# Minibinder edits against a RidA family protein

The target is a RidA family protein.

Target sequence: MTVRDVVFPAGRQALYERNRYSPAVRSDGLLFVSGQVGSRDDGSPEPELETQVRRAFDNLNAVLAAAGCGFDDVLDVTVFMVDAEANFERIWKIVPEYWGEAPYPTLTAVGVNWLYGFSFEIKVVARLPEGR

Starting binder sequence: SESERLIEESFELRRRVDESDLSESEKQELRVIAQRLLETAQKGIGPRRGRQAAAYIFAIEDRLQ

Folding the sequences together gives this model.
Amino acid sequence: MTVRDVVFPAGRQALYERNRYSPAVRSDGLLFVSGQVGSRDDGSPEPELETQVRRAFDNLNAVLAAAGCGFDDVLDVTVFMVDAEANFERIWKIVPEYWGEAPYPTLTAVGVNWLYGFSFEIKVVARLPEGR
Amino acid sequence: SESERLIEESFELRRRVDESDLSESEKQELRVIAQRLLETAQKGIGPRRGRQAAAYIFAIEDRLQ
Repeated sequence: MTVRDVVFPAGRQALYERNRYSPAVRSDGLLFVSGQVGSRDDGSPEPELETQVRRAFDNLNAVLAAAGCGFDDVLDVTVFMVDAEANFERIWKIVPEYWGEAPYPTLTAVGVNWLYGFSFEIKVVARLPEGR
Repeated sequence: SESERLIEESFELRRRVDESDLSESEKQELRVIAQRLLETAQKGIGPRRGRQAAAYIFAIEDRLQ
């Protein structure tokens, strides 16, 4: 297989084409999703931390939904945080809300120096719906 | 109820997809999303499922213009 099967979220195709990466790729029953940040429609970060985290999940949900997926289909989660030690408790009051009931996805959360001016980024792999 | 409204909306969106001039390949992708909207609505709507349903609706409507 030599052609990536790309999914674009509503309203953001030009962004991804301009920056030469894909929002998500389908392969082998899985959806590989690029990290999502808490950007407003103009690309700027939400300034308040908790609102930024929820915006990142809204942006993630737009990508998932475009592939027919939802948060219950998420299998693997990586979270990146700027100033992680200072921000962890505020962020972690929000993140687990999205997983609903057990069993939960796999998870790694790490601190990083820089995320393009954002404080939070979430990257996931999800299972695709049957019949893709 | 909100669940009943969203169930009805899933059938209406599927009809609009079927009646559109989109390619059969794109229609098939949108039918999958409409089915996930239906399944989500059938489980009962709270804040999580309400936001998930809204995301499915927006994804379909974006492609229908």

All structures and binding outcomes here are computed predictions, not measurements.

## Step 1: Ile45Ala/Tyr56Met

The likely effect of Ile45Ala/Tyr56Met is that predicted binding gets weaker. On binder helix 3, Tyr56 lies against target Ala65, Gly68 and Cys69 and hydrogen bonds to the Cys69 backbone. Methionine keeps only the Ala65 contact. Binder loop position 45 makes no lasting contact either way, so losing the tyrosine is the more plausible cause. The starting design remains the baseline.

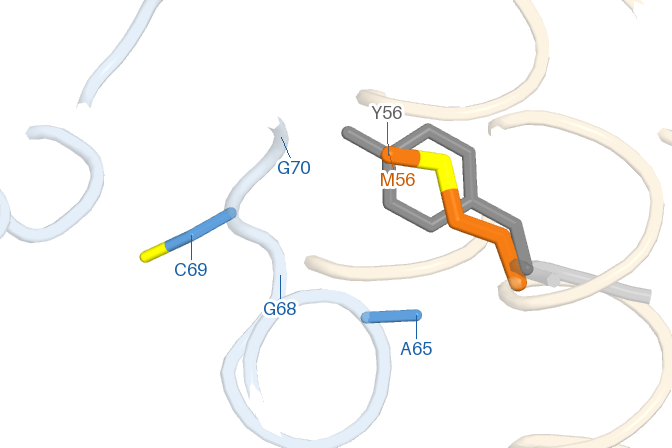
Tyr56Met beside target Ala65, Gly68 and Cys69, with the old side chain gray, the new one orange and target residues blue. Only one of the repeated predictions is pictured each time, with dashes for its possible hydrogen bonds; the text follows the consensus of the predictions, so the two can differ.

## Step 2: Arg36Glu/Phe58Arg

Here's what Arg36Glu/Phe58Arg does to this binder: it sharply lowers predicted affinity. Arg36, on helix 2, forms a salt bridge with target Asp73 and bonds to the target's Gly68 backbone, while Phe58, on helix 3, rests on target Ala10. The variant cannot be placed reliably and is dropped. Glutamate facing aspartate suggests repulsion, though either edit could contribute.

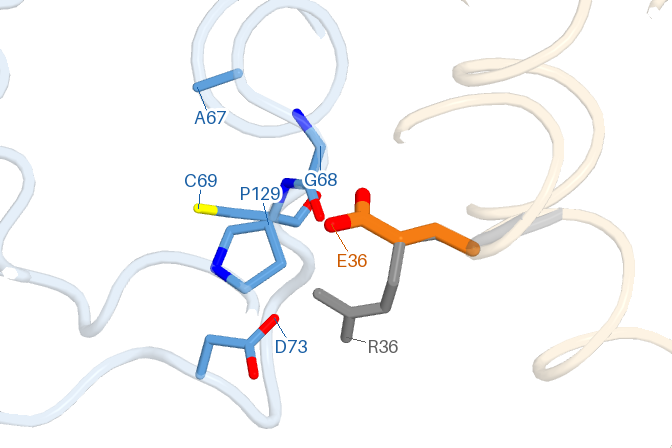
Arg36Glu overlaid on the earlier design's pose, near target Gly68 and Asp73.

## Step 3: Ala55Val/Ala59Lys

With Ala55Val/Ala59Lys, the binder is expected to bind far less tightly. Both helix 3 alanines only graze the target, Ala55 at its Asn61 and Ala65, and Ala59 at its Ala10, Ala65 and Ala66. No dependable complex emerges for the variant, perhaps because this face of the helix lacks room for larger side chains. Both alanines stay.

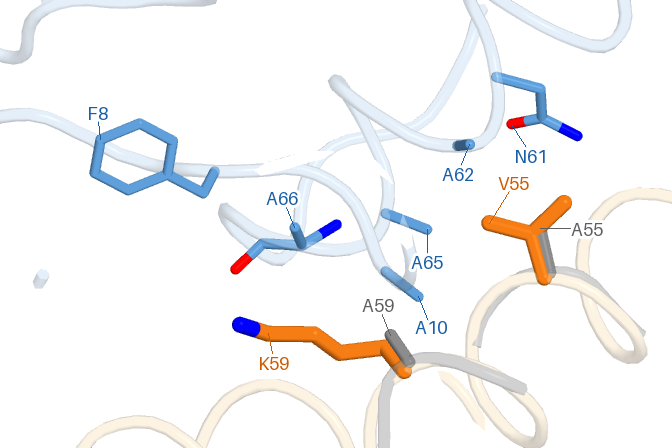
Ala55Val/Ala59Lys superimposed on the earlier pose, with target Ala10, Asn61, Ala65 and Ala66.

## Step 4: Arg48Tyr/Gln52Asn

The predicted effect of Arg48Tyr/Gln52Asn is that binding gets much weaker. On helix 3, Arg48 pairs with target Asp72 and bonds to the backbone of target Tyr98, and Gln52 bonds to that of target Phe71. The new tyrosine merely brushes target Glu97, and the shorter asparagine finds no steady partner. The two losses cannot be weighed separately, and neither edit is kept.

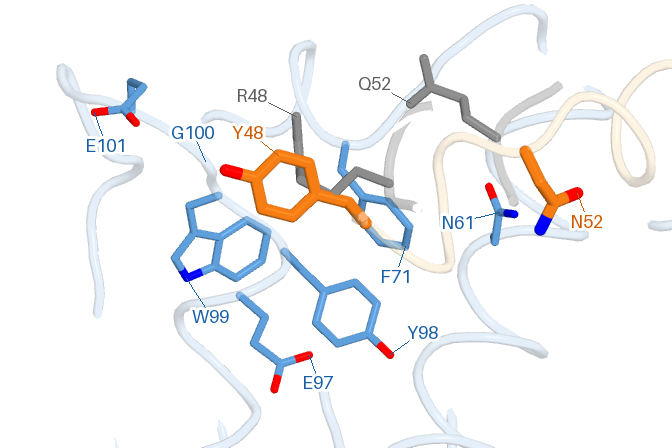
Arg48Tyr/Gln52Asn with target Phe71, Glu97 and Tyr98.

## Step 5: Phe58Ala

Here's what Phe58Ala does: it raises predicted affinity. The phenylalanine ring sits against target Ala10, which alanine hardly reaches, so the contacts do not explain the gain. A small, helix-favoring residue may let helix 3 settle more comfortably. This variant becomes the baseline.

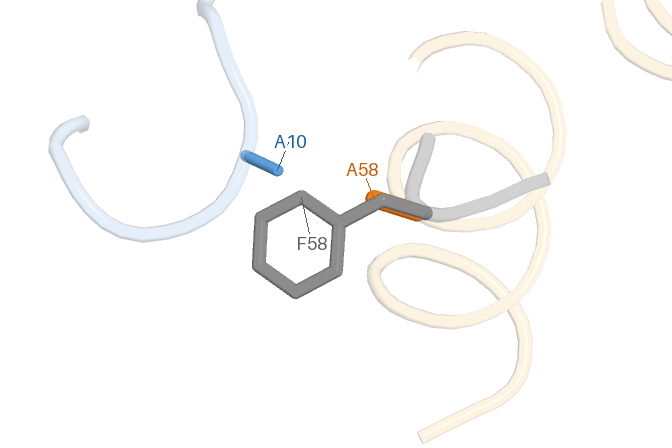
Phe58Ala next to target Ala10.

## Step 6: Glu29Trp/Gln52Leu

With Glu29Trp/Gln52Leu, the binder is expected to bind less tightly. On helix 2, tryptophan replaces the salt bridge from Glu29 to target Arg26 with packing against target Arg26, Leu128 and Arg132. Gln52, which in this baseline hydrogen bonds to target Asn61, becomes a leucine touching target Gly70. The added packing apparently fails to repay the lost polar contacts, and the pair is discarded.

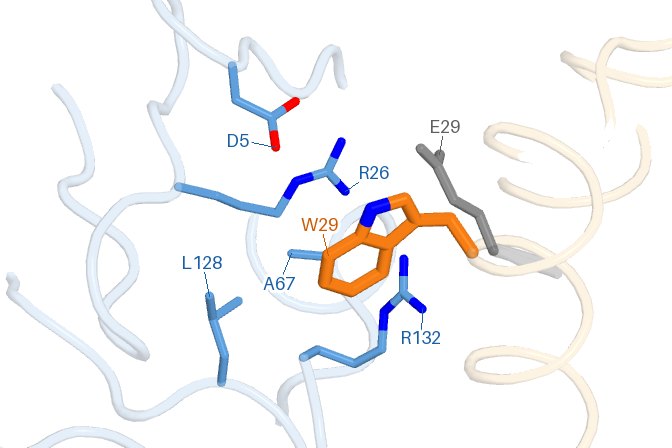
Glu29Trp among target Arg26, Leu128 and Arg132.

## Step 7: Glu29Asp

The likely effect of Glu29Asp is that modelled binding gets stronger. Glutamate pairs only with target Arg26, whereas aspartate forms salt bridges with both target Arg26 and Arg132. The charge is unchanged, so the shorter side chain seems to position it better. Binder Arg48 also gains a contact with target Gly100. Asp29 joins Ala58 in the baseline.

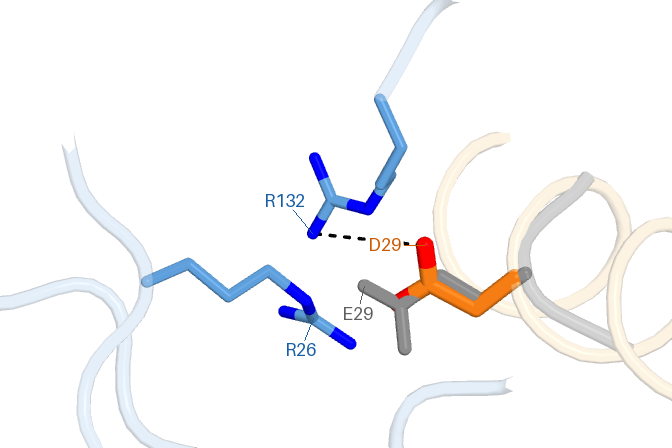
Glu29Asp with target Arg26 and Arg132.

## Step 8: Arg48Met

Here's what Arg48Met does to this binder: it leaves predicted affinity about the same. Methionine gives up the salt bridge with target Asp72 and the contact with target Gly100, and leans on target Tyr98 instead. Binder Arg36 takes over the pairing with Asp72, which may offset the loss. The baseline keeps Arg48.

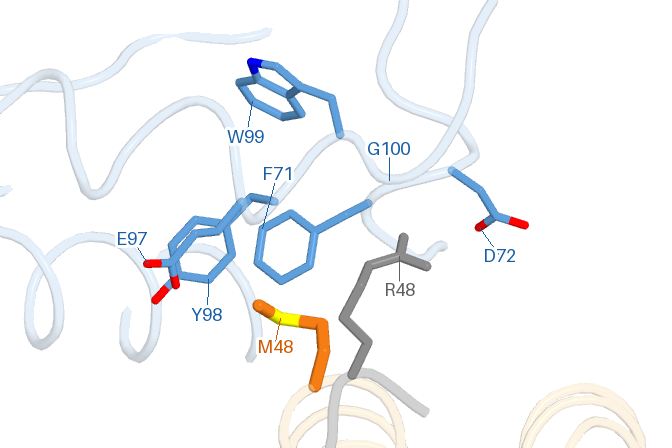
Arg48Met near target Asp72, Tyr98 and Gly100.

## Step 9: Arg51Lys/Gln52Ile

With Arg51Lys/Gln52Ile, the binder is expected to bind more tightly. On helix 3, Arg51 only skims target Asn61 and Tyr98. Lysine lies against target Asp58, forms a salt bridge with it, and makes a backbone hydrogen bond to Asn61. Isoleucine exchanges glutamine's bond to Asn61 for hydrophobic contact with target Phe71.

Elsewhere, target Asp72 switches partners from binder Arg48 to Arg36. Either edit could supply the gain, and both enter the baseline.

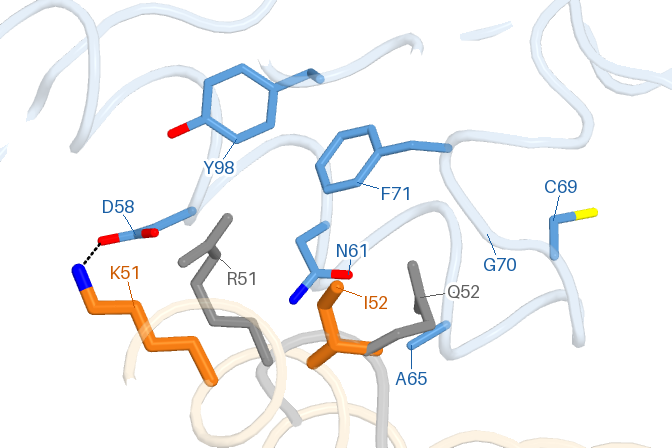
Arg51Lys/Gln52Ile facing target Asp58, Asn61 and Phe71.

## Step 10: Val32Ile

The computed effect of Val32Ile is that binding gets neither noticeably stronger nor weaker. Both residues reach from helix 2 to target Pro129, and the extra carbon finds no new partner. Valine appears sufficient and stays.

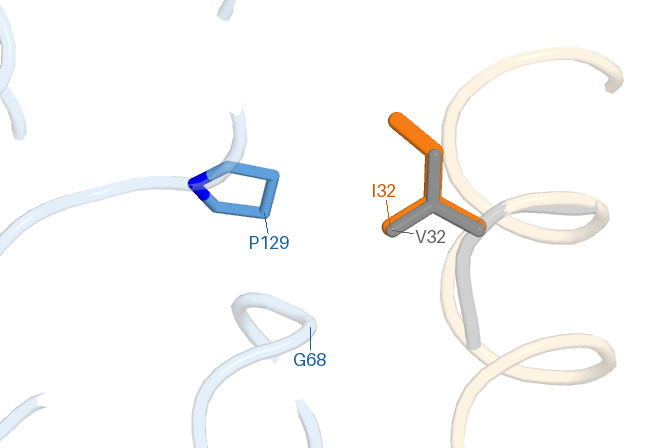
Val32Ile beside target Gly68 and Pro129.

## Step 11: Arg36Lys

Here's what Arg36Lys does: it keeps predicted affinity roughly unchanged. Lysine retains the salt bridge with target Asp73 but loses the one with target Asp72 and the bond to the target's Gly68 backbone. This suggests that positive charge matters more here than arginine's additional bonds. Arg36 remains in the baseline.

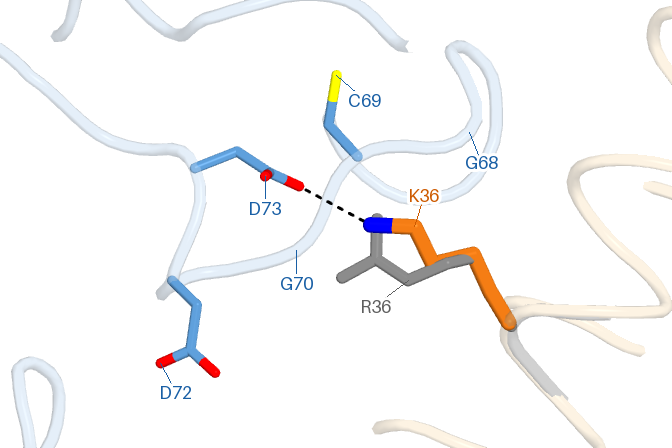
Arg36Lys with target Gly68, Asp72 and Asp73.

## Step 12: Asp29His/Ala58Gly

With Asp29His/Ala58Gly, the binder is expected to bind much less tightly. Histidine touches target Ala67 and Arg132 and hydrogen bonds to Arg132 and the target's Ala66 backbone, but aspartate's salt bridge with Arg132 is gone. Glycine, like alanine, scarcely meets target Ala10, yet its flexibility may loosen helix 3. Lost charge, a less stable helix or both could be responsible. Neither edit is carried forward.

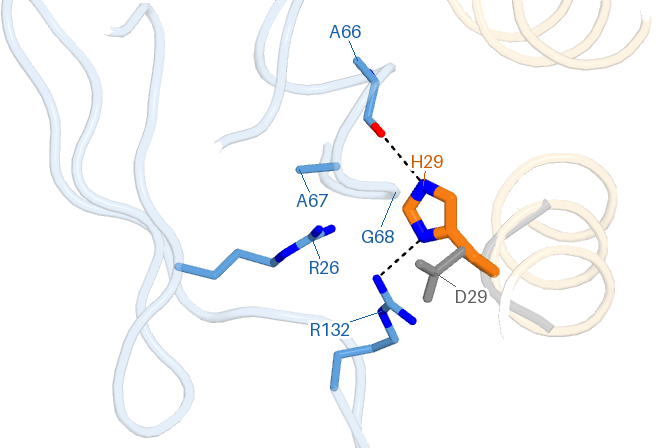
Asp29His near target Ala66, Ala67 and Arg132.

## Step 13: Arg36Glu/Tyr56Met

The likely effect of Arg36Glu/Tyr56Met is that predicted binding gets far weaker. The pair removes both the arginine that bridges target Asp72 and Asp73 and the tyrosine that engages target Ala65 and Cys69. The variant's placement is too uncertain to read new contacts from. Each edit has appeared in an earlier unfavorable pair, and this one cannot separate them. The baseline is unchanged.

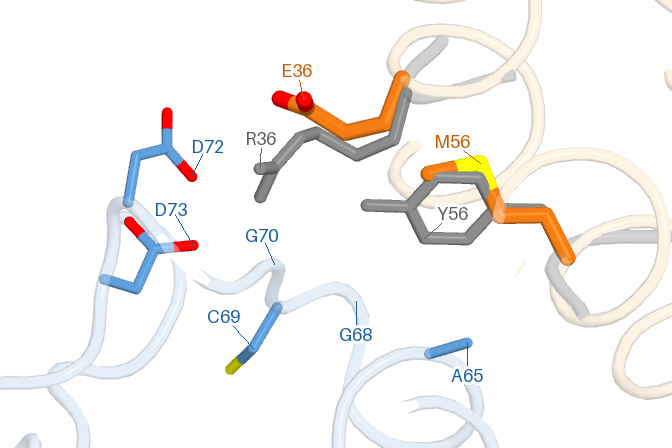
Arg36Glu/Tyr56Met overlaid on the earlier pose, with target Ala65, Cys69, Asp72 and Asp73.

## Step 14: Asp62Ala

Here's what Asp62Ala does to this binder: it lowers predicted affinity. Near the end of helix 3, Asp62 touches target Ala10 and hydrogen bonds to the backbone of target Gly11. Alanine preserves the packing but has no side-chain acceptor, so the missing bond probably accounts for the loss. Asp62 stays.

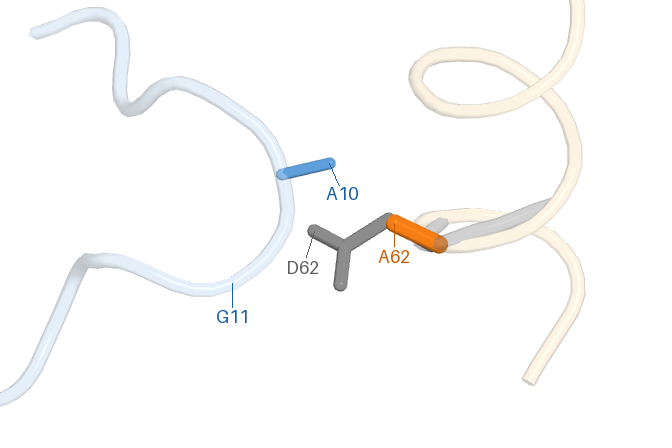
Asp62Ala beside target Ala10 and Gly11.

## Step 15: Ile52Asn

With Ile52Asn, the binder is expected to bind less tightly. Asparagine gains a hydrogen bond to target Asn61 but gives up the packing against target Phe71. Covering that aromatic residue appears to be worth more than the polar bond. This supports keeping Ile52, though it does not show how the step 9 gain is shared with Lys51.

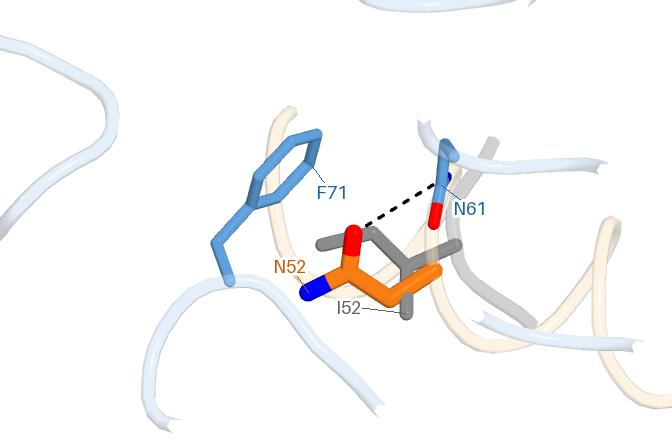
Ile52Asn with target Asn61 and Phe71.

## Step 16: Tyr56His

The predicted effect of Tyr56His is that binding gets much weaker. Histidine still touches target Ala65 and bonds to the target's Cys69 backbone, so its own contacts do not explain the drop. Others rearrange: binder Arg36 cedes target Asp72 to binder Arg48, while Asp29 and Lys51 lose their packing against target Arg132 and Asp58, respectively. The smaller ring may shift how the whole binder sits. Tyr56 is retained.

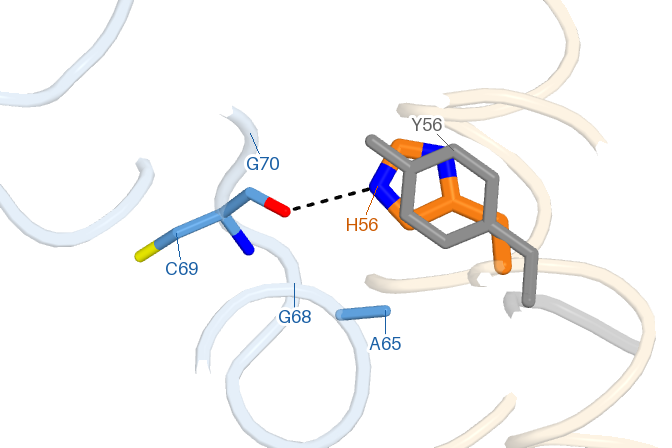
Tyr56His near target Ala65, Gly68 and Cys69.

## Step 17: Ala55Leu/Asp62Arg

Here's what Ala55Leu/Asp62Arg does: it greatly lowers predicted affinity. In the baseline, Ala55 fits against target Asn61, and Asp62 engages target Ala10 and Gly11. The variant yields no trustworthy bound arrangement. Leucine may crowd the interface, and arginine cannot accept a hydrogen bond as aspartate does, but their separate effects are unknown. Both are dropped.

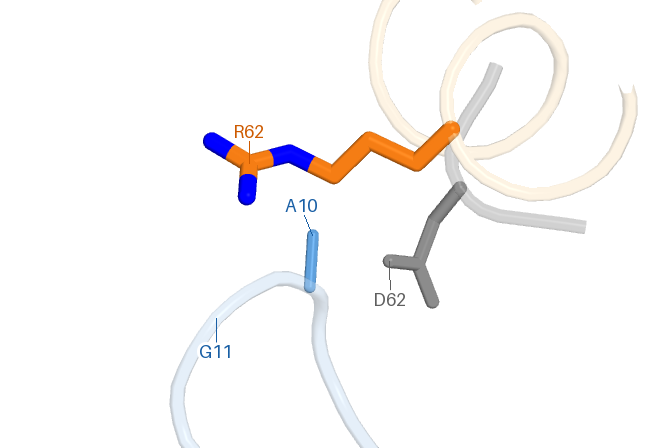
Asp62Arg next to target Ala10 and Gly11.

## Step 18: Arg36Glu

With Arg36Glu, the binder is expected to bind far less tightly. Glutamate touches target Gly68 but loses the bond to its backbone and the salt bridges with target Asp72 and Asp73. A regained pairing of binder Asp29 with target Arg26 does not compensate. Since lysine is tolerated, the probable cause is negative charge facing an acidic loop, which may also contribute in steps 2 and 13. The baseline keeps Arg36.

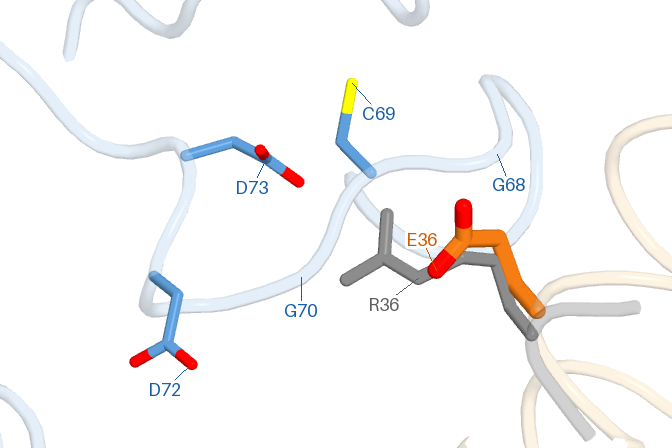
Arg36Glu with target Gly68, Asp72 and Asp73.

## Final design: Glu29Asp/Arg51Lys/Gln52Ile/Phe58Ala

The best design overall is the baseline from step 9, which is predicted to bind far more tightly than the starting binder, with a confidently modelled interface.

Final sequence: SESERLIEESFELRRRVDESDLSESEKQDLRVIAQRLLETAQKGIGPRRGKIAAAYIAAIEDRLQ

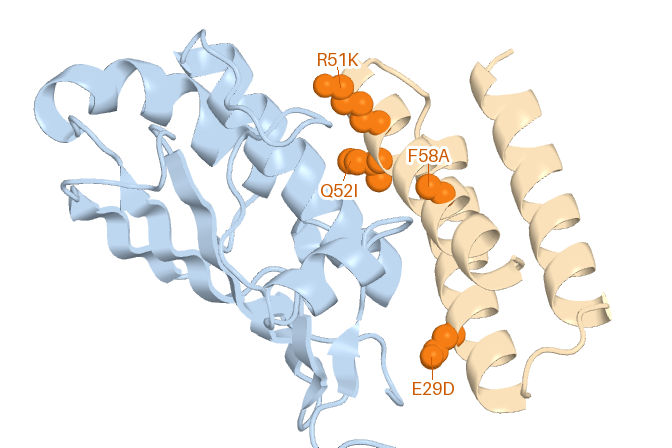
The whole final complex, with the target pale blue, the binder pale orange and side chains that differ from the start as orange spheres.

## What this target wants from a binder

On binder helix 2, the predictions favor complementary charges. Position 36 needs a positive side chain, arginine or lysine, facing the target's Asp72 and Asp73. Position 29 does best with aspartate near target Arg132, and either valine or isoleucine at 32 covers target Pro129.

On helix 3, they favor tyrosine at 56 against target Ala65 and the Cys69 backbone, hydrophobic isoleucine at 52 against target Phe71, and aspartate at 62 for the target's Gly11 backbone. Lys51 pairs with target Asp58, although its benefit is seen only together with Ile52. Alanine is preferred to phenylalanine at 58, and position 48 accepts arginine or methionine.

The predictions argue against an acid at 36, histidine at 56, asparagine at 52 and alanine at 62. Methionine at 56, larger residues at 55 and 59, and glycine at 58 also look risky, though that evidence comes only from paired edits.